# Reading substitutions in a minibinder against a DUF3237 protein

The surface the binder covers is made of β-strands and adjoining loops on a bacterial DUF3237 domain-containing protein. The 71-residue minibinder meets it mainly with its second strand and its helix. Every structure and outcome here comes from computation, and none from measurement.

Target sequence: MVLGEYQITAGPLEMTIAGNTIFPDPETTGVGTIYAGPLNDFMVTMVPPIPDWRLVETDRMQPDWYWDAAPSGSNGPGFFISSNDLEIVTACTIREMPRFIGSFQTQAQDGTPLDHTIRLVMAWRGSLIGSWRFTAQTPNGAISGLRYVIFERTTP

Starting binder: MKIIKDYPVHFINKDGEKKIYLVDGIISRDEKGRKKIKILSLKPEEGEPNEEEIEIIRLMLDIAVQVFPEP

Predicted starting complex, target first:
């Protein structure tokens, strides 16, 4: 059900540091693969140098989320799907949908570590939607970033 | 390798002022496959450049290219 190849749509990227905000990357697309993990979990392959990372189903009763966190100040086309809109379309409460989390680290060119968290909800069969957040610590302060993501399975 | 020209980056400074900076540059990969951006030009679409903002934008662009989902 979750396994397969995916087209990944990433929404506009919002990044902040010390009260400044930039939107350096508009909506774009990529590819990935979700495959069986060794511990009854899943693994995800995306674009190098992102390492393969574990995707783990989480407790649906946690109300901890995230995608109502559409980029602040974003009013243009490509605004994120809100939890309210998703509940209308699926006729399900967001707490009843299967949800997943993954974390991994990458490095910027200067070696600065980026700590990533991706949270996904299965809105429809073959469709996972959610958020991609990251943080990085720099001499100028902490950078945080956020964009929504949509994984749409391309294999039967 | 990807060449960008007059690529608009929306910026909101800490006072809430909205600006657009235009970026000319080259996106490539290093020996370890990490994306990097060589910025050839970074200037505001309108008005006078602000050196502090330019340094912030350079830093953030170096980080941002790492999260692009494209190959």
């Amino acid at each position: 059900m979750v396994l397969g190849e995916y087209q990944i749509t990433a929404g506009p990227l919002e990044m902040t540091i010390a009260g400044n905000t930039i939107f350096p990357d508009p909506e774009t697309t990529g590819v990935g693969t979700i495959y069986a993990g060794p511990l009854n979990d899943f693994m995800v392959t995306m674009v190098p140098p992102i390492p393969d990372w574990r995707l783990v189903e989480t407790d649906r009763m946690q109300p901890d989320w995230y995608w109502d966190a559409a980029p602040s100040g974003s009013n243009g086309p490509g605004f994120f799907i809100s939890s309210n809109d998703l509940e209308i379309v699926t006729a399900c409460t967001i707490r009843e949908m299967p949800r997943f989390i993954g974390s991994f680290q990458t490095q910027a060119q200067d070696g600065t570590p980026l700590d990533h968290t991706i949270r996904l909800v299965m809105a429809w069969r073959g469709s996972l939607i959610g958020s991609w957040r990251f943080t990085a610590q720099t001499p100028n302060g902490a950078i945080s970033g956020l964009r929504y993501v949509i994984f749409e399975r391309t294999t039967p | 390798m990807k060449i960008i020209k007059d690529y608009p980056v929306h910026f909101i400074n800490k006072d809430g002022e909205k600006k657009i900076y235009l970026v000319d540059g080259i996106i490539s990969r290093d020996e370890k496959g990490r994306k990097k951006i060589k910025i050839l030009s970074l200037k505001p679409e309108e008005g006078e450049p602000n050196e502090e903002e330019i340094e912030i934008i350079r830093l953030m662009l170096d980080i941002a290219v790492q999260v692009f989902p494209e190959p």

Each trial alters the best design so far and is compared with it. Substituted residues always belong to the binder.

## Trial 1: N13M/R34W

Problem: How does N13M/R34W, in strands 2 and 4, fare?

Solution: It is predicted to impair binding. Met13, like asparagine, only grazes the target. Trp34 keeps the target's Pro49 but trades Gln107 for Thr106, while the binder's helix loses contact with the target's Leu13 and Leu114. The rigid ring may suit this partly polar patch poorly.

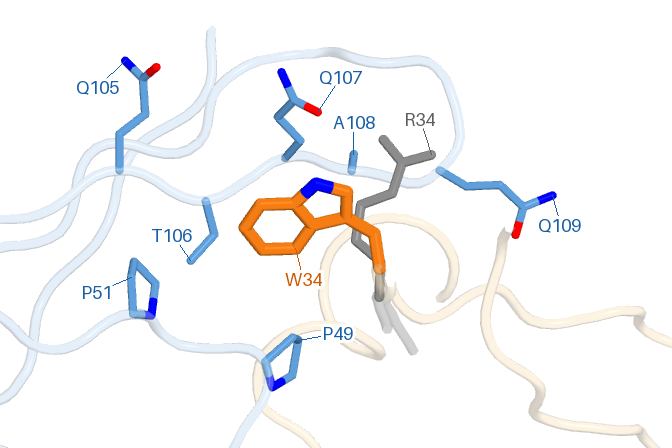
R34W beside target Pro49, Thr106 and Gln107, with the old side chain gray, the new one orange and target residues blue. Each close-up shows one of several predicted models, with close polar atoms joined by dashes; the text follows the consensus of the predictions, so the two can differ.

## Trial 2: N13K/K14E/M60L

Problem: What does N13K/K14E/M60L, spanning strand 2, its following loop and the helix, do?

Solution: The modelled interaction gets weaker. Lys13 stays peripheral, and Glu14 loses a backbone hydrogen bond to the target's Asn20. Branched Leu60 gains the target's Ile143 but loses Thr16, perhaps fitting less closely than flexible methionine. The substitution responsible is unclear.

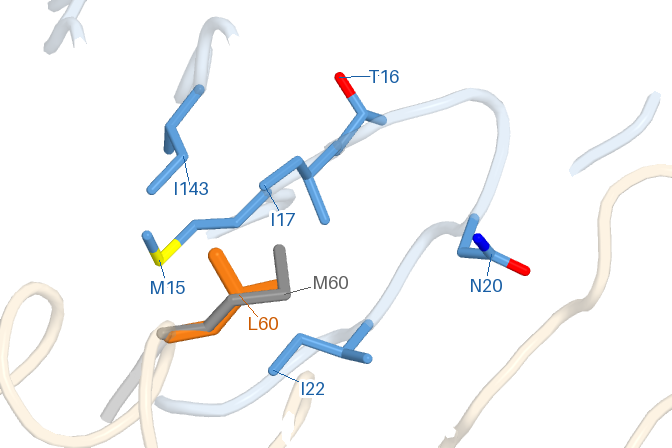
M60L among target Met15, Thr16, Ile17, Ile22 and Ile143.

## Trial 3: L59V/A64K/F68Y

Problem: Does L59V/A64K/F68Y, in and just after the helix, help?

Solution: It is expected to hurt, and the binder cannot be placed reliably. Leu59 originally reaches the target's Thr138, Asn140 and Ile143, and Phe68 meets Asp25. Ala64 sits against the target's nonpolar Met15 and Pro24, where a long, charged lysine may fit badly.

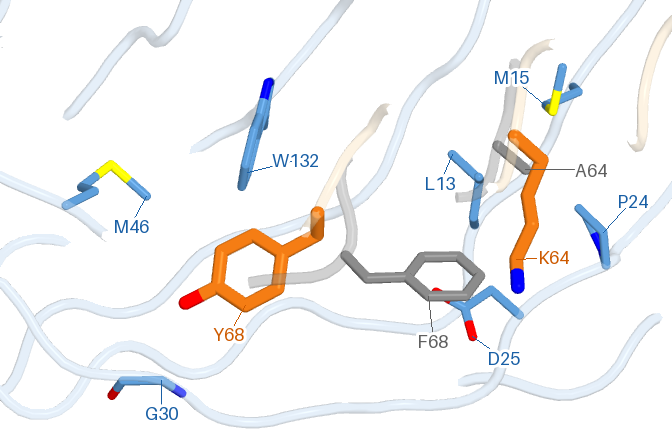
F68Y and A64K near target Met15, Pro24 and Asp25.

## Trial 4: Y7H/M60R

Problem: What follows from Y7H/M60R, in strand 2 and the helix?

Solution: The pair is predicted to destabilize the complex greatly, leaving its geometry uncertain. Tyr7 originally hydrogen-bonds to the backbone of the target's Pro24. Met60 lies among the target's Met15, Ile17 and Ile22, where burying arginine's charge would probably be costly.

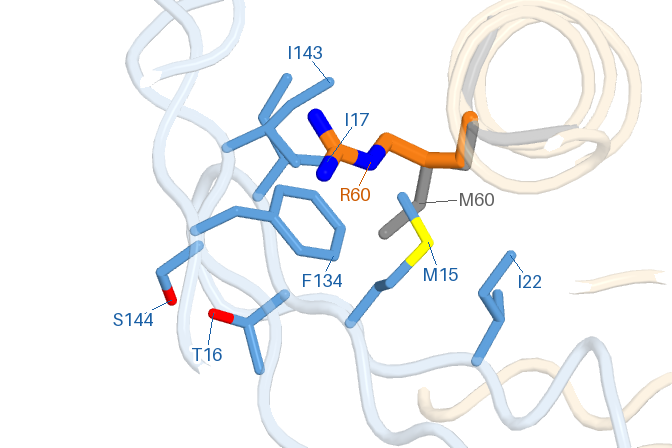
M60R laid onto the earlier design's pose, near target Met15, Ile17 and Ile22.

## Trial 5: R34E/M60W

Problem: How does R34E/M60W, in strand 4 and the helix, compare?

Solution: It is far inferior by the score, with no dependable binding arrangement. Glu34 reverses the charge beside the target's Pro49 and Gln107. Trp60 is hydrophobic but may be too bulky for methionine's site.

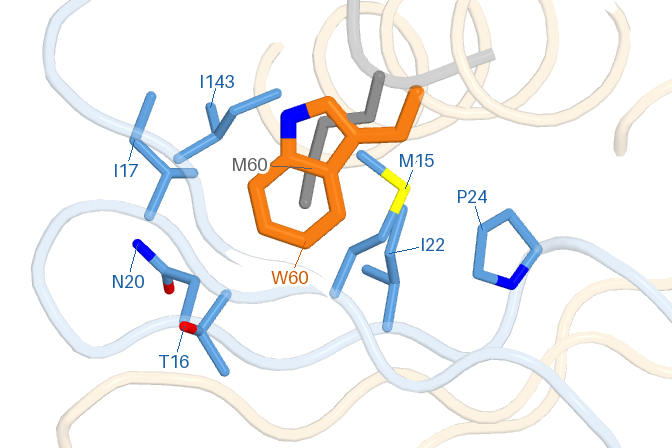
M60W near target Met15, Ile17, Ile22 and Pro24.

## Trial 6: F11R/Q66R

Problem: What happens with F11R/Q66R, adding arginines to strand 2 and the helix?

Solution: The modelled interaction gets much weaker, and new contacts cannot be trusted. Phe11 originally rests on the target's Asn20, and Gln66 on Ala108 and Leu114. None of these partners offers arginine a compensating charge, which may contribute.

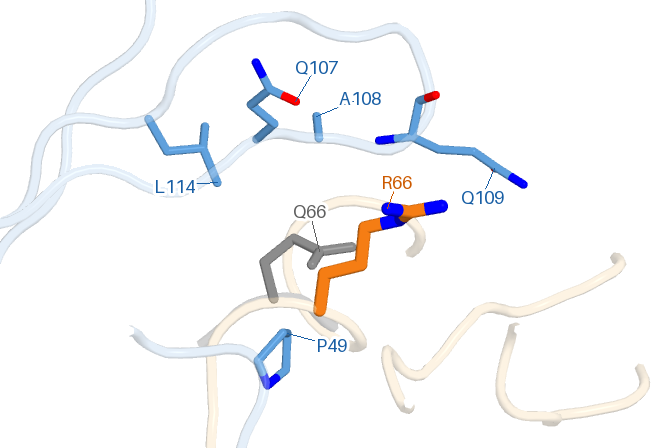
Q66R near target Gln107, Ala108 and Leu114.

## Trial 7: K14D/K36L/I56L

Problem: Does K14D/K36L/I56L, in a loop, strand 4 and the helix, matter?

Solution: Predicted binding is about unchanged, and the starting design stays. Asp14 preserves contact with the target's Gly19 and the backbone bond to Asn20. Leu36 still meets the target's Gln109, while Leu56 keeps Asn20 and adds Ile17. Neither lysine's charge appears essential.

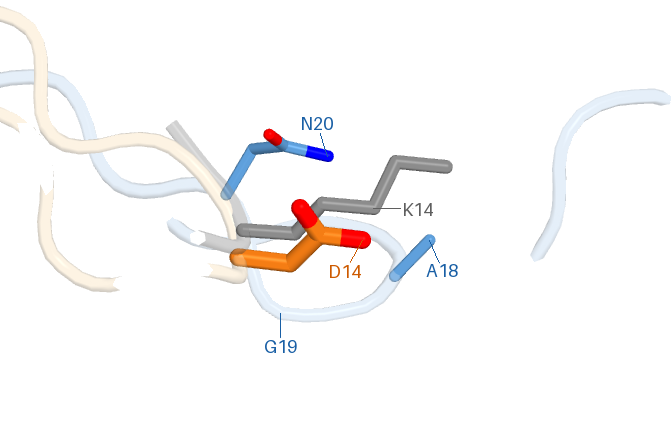
K14D beside target Ala18, Gly19 and Asn20.

## Trial 8: H10L/F68M

Problem: What is the effect of H10L/F68M, in strand 2 and the tail after the helix?

Solution: It is predicted to improve binding, and both substitutions are kept. Leu10 retains backbone pairing and packing with the target's Phe23 and adds Gly76, while Met68 still meets Asp25. The binder's Arg34 gains a hydrogen bond to the backbone of the target's Gln109, though its Arg29 loses one to Pro48. Leucine plausibly suits the aromatic Phe23, but its contribution is not isolated.

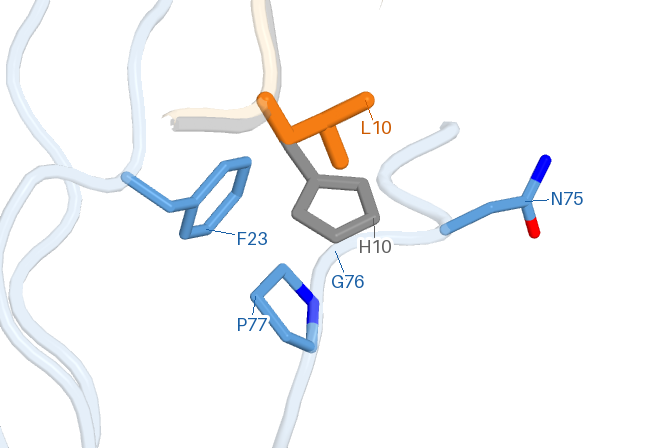
H10L near target Phe23, Asn75 and Gly76.

## Trial 9: P69S/E70D

Problem: How does P69S/E70D, in the tail, fare?

Solution: The pair is superior by the score and is carried forward. Ser69 only brushes the target's Thr28, which proline rests against, and Asp70 is as marginal as glutamate near the target's Pro48. The contacts do not explain the gain.

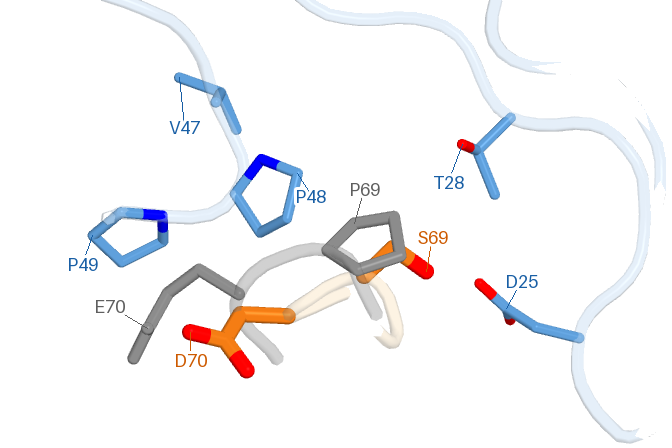
P69S and E70D near target Asp25, Thr28 and Pro48.

## Trial 10: Y7H/G16A

Problem: What does Y7H/G16A, in strands 2 and 3, do?

Solution: The modelled interaction holds about level, so neither is adopted. His7 loses tyrosine's packing against the target's Pro24 but keeps the hydrogen bond. Position 16 has no lasting target contact either way. This tolerance points to M60R as the likelier cause in trial 4, although the backgrounds differ.

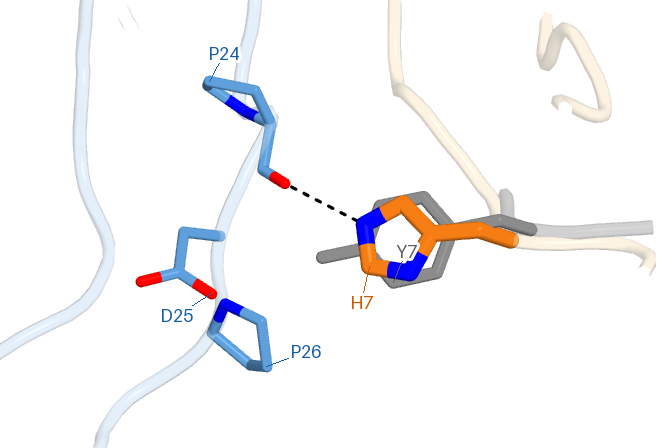
Y7H beside target Pro24, Asp25 and Pro26.

## Trial 11: L10R/L61P

Problem: Does L10R/L61P, in strand 2 and the helix, help?

Solution: It is expected to hurt badly. Arg10 keeps leucine's contacts with the target's Phe23, but the binder's Tyr7 and Val9 both lose packing against the target's Pro24, and Val9 also leaves Ile22. Position 61 hardly meets the target before or after, so proline may act by distorting the helix there.

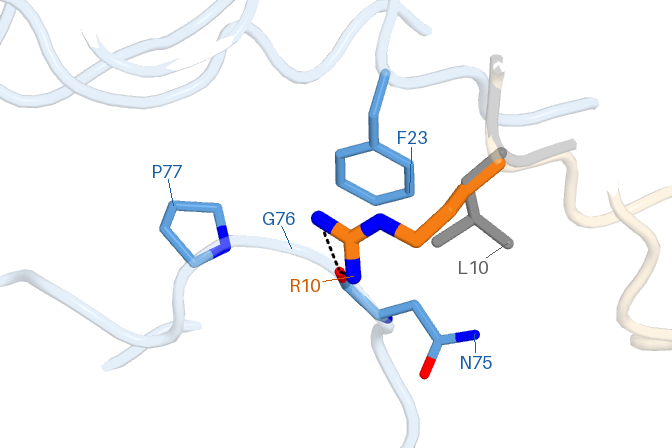
L10R near target Phe23, Asn75 and Gly76.

## Trial 12: I56Y/Q66N/V67W

Problem: What follows from I56Y/Q66N/V67W, all in the helix?

Solution: It is predicted to impair binding severely. Tyr56 adds the target's Ile17 and Ala18, and Trp67 extends beyond valine's Trp132 and Phe134 to Leu13 and His116. Shorter Asn66 loses the target's Ala108 and Leu114, and the binder's Arg34 loses its bond to Gln109. The larger rings may disturb the fit despite touching more.

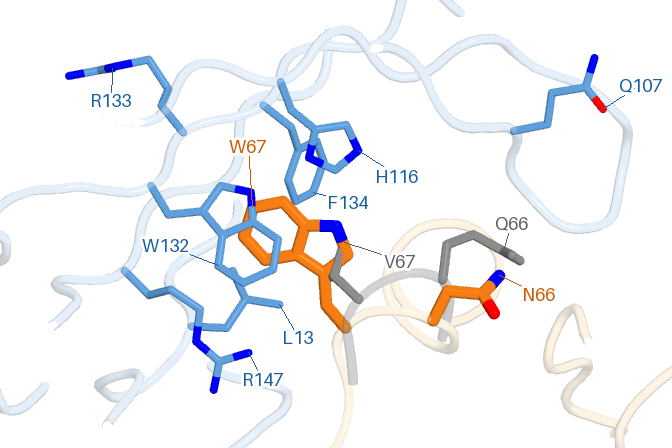
V67W and Q66N near target Gln107, His116, Trp132 and Phe134.

## Trial 13: K38E/R58K/D62P

Problem: How does K38E/R58K/D62P, in strand 4 and the helix, compare?

Solution: It is predicted to stabilize the complex, and all three are kept. Positions 38 and 58 make no persistent target contact, and Pro62, like aspartate, only skims the target's Ala108. The binder's Met60 gains the target's Ile143 as Leu59 releases it, and Ile63 gains Thr112. Any benefit seems indirect, perhaps a reseated helix, so a helical proline need not be harmful.

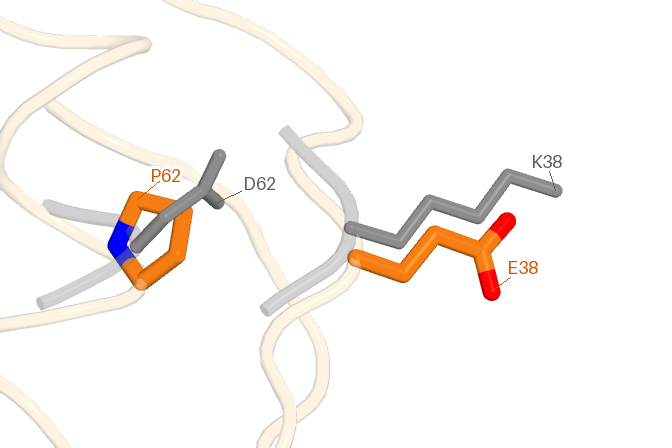
D62P and K38E, with no target residue close enough to be drawn.

## Trial 14: R34Y/D70T

Problem: What happens with R34Y/D70T, in strand 4 and the tail?

Solution: The modelled interaction gets weaker. Tyr34 lies against the target's Pro49, Thr106 and Gln107, giving up arginine's hydrogen bonds to Gln107 and the Gln109 backbone. Position 70 stays essentially free of the target, so the lost bonds are the likelier cause.

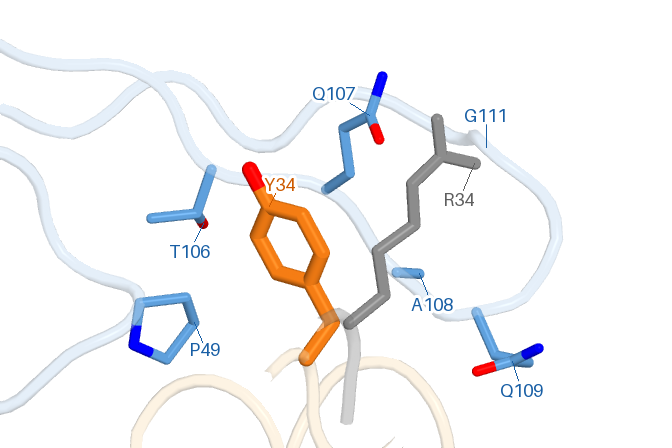
R34Y near target Pro49, Thr106, Gln107 and Gln109.

## Trial 15: L10R/K14R/A64R

Problem: What do the arginines of L10R/K14R/A64R do in strand 2, the loop and the helix?

Solution: They are expected to hurt. Arg10 keeps the target's Phe23, and Arg14 trades Asn20 for Ala18. Arg64 forms a salt bridge with the target's Asp25 but leaves Met15. The binder shifts, and its Arg34 loses Gln109. As with lysine, a long side chain at 64 may not fit.

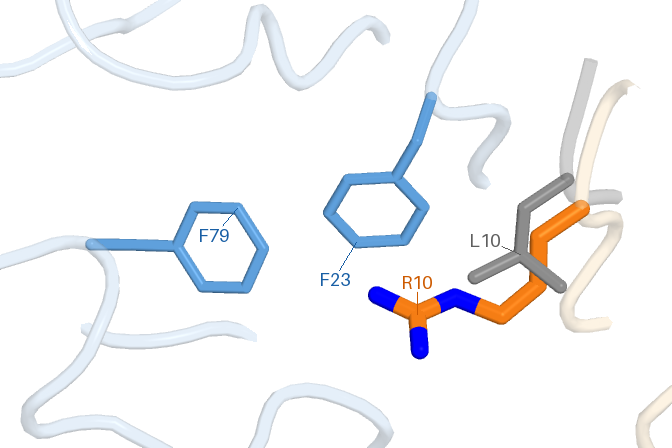
L10R near target Phe23 and Phe79.

## Trial 16: V9A/L10P

Problem: Does V9A/L10P, within strand 2, matter?

Solution: It is about equal by the score and is not adopted. Ala9 keeps the target's Ile22 but loses Pro24. Pro10 preserves packing and a backbone bond with the target's Phe23, presumably through its carbonyl, since proline has no amide hydrogen. New contacts from binder residues 11, 12 and 14 may compensate.

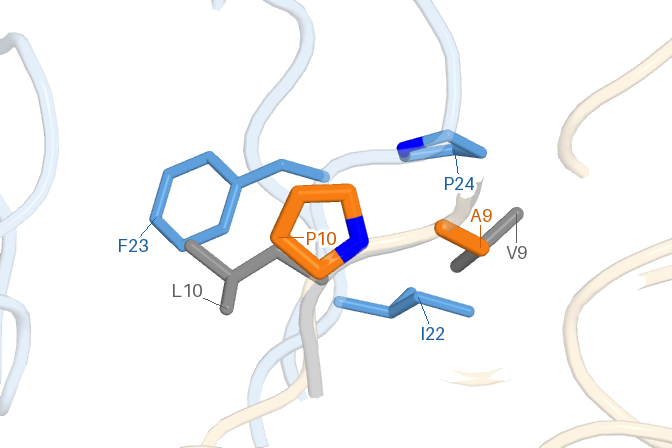
L10P and V9A beside target Ile22, Phe23 and Pro24.

## Trial 17: I56Y/V67W

Problem: How does I56Y/V67W, in the helix, fare?

Solution: It is predicted to destabilize the complex greatly. Tyr56 again adds the target's Ile17 and Ala18, and Trp67 adds His116, while the binder's Arg34 loses Gln109 and Ile63 loses Thr112. Gln66 is intact, so the aromatic pair suffices for a large loss, though neither ring is tested alone.

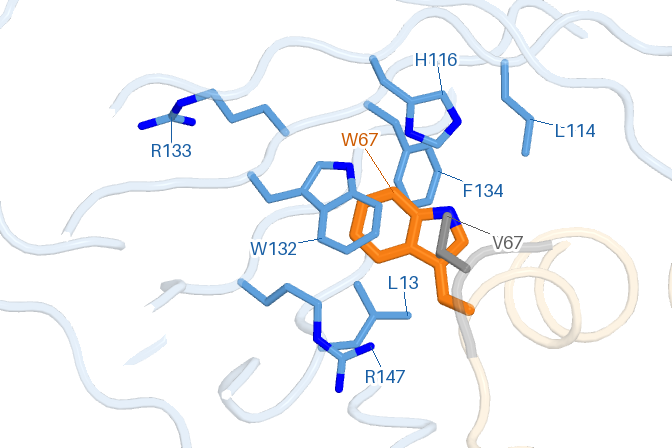
V67W among target Leu13, His116, Trp132, Phe134 and Arg147.

## What this target wants

The overall best comes from trial 13 and carries H10L/K38E/R58K/D62P/F68M/P69S/E70D. It is far superior to the start by the score, with a confidently predicted interface.

Final binder: MKIIKDYPVLFINKDGEKKIYLVDGIISRDEKGRKKIEILSLKPEEGEPNEEEIEIIKLMLPIAVQVMSDP

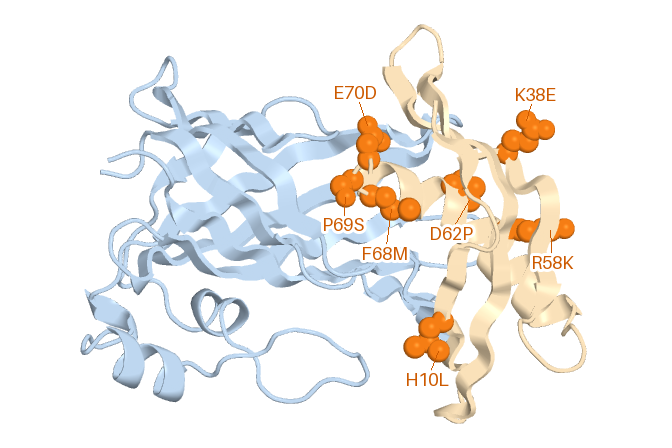
The final complex, with the target pale blue, the binder pale orange and side chains that differ from the start as orange spheres.

The predictions favor a binder strand whose residues 10 and 12 pair, backbone to backbone, with the target's Phe23 and Thr21. A nonpolar side chain appears to suit position 10, with a hydrogen-bonding ring at 7.

On the helix, they favor flexible Met60, aliphatic Ile63, small Ala64 and compact Val67 against the target's hydrophobic patch around Met15, Ile22 and Phe134, with isoleucine or leucine at 56. Arg34 suits the polar edge at the target's Gln107 and Gln109.

They disfavor designs that replace Met60 or Arg34, put long, positive side chains at 64, combine large aromatics at 56 and 67, or pair arginines at 11 and 66. Because substitutions come in groups, these preferences remain inferences, and extra contacts alone do not ensure stronger predicted binding.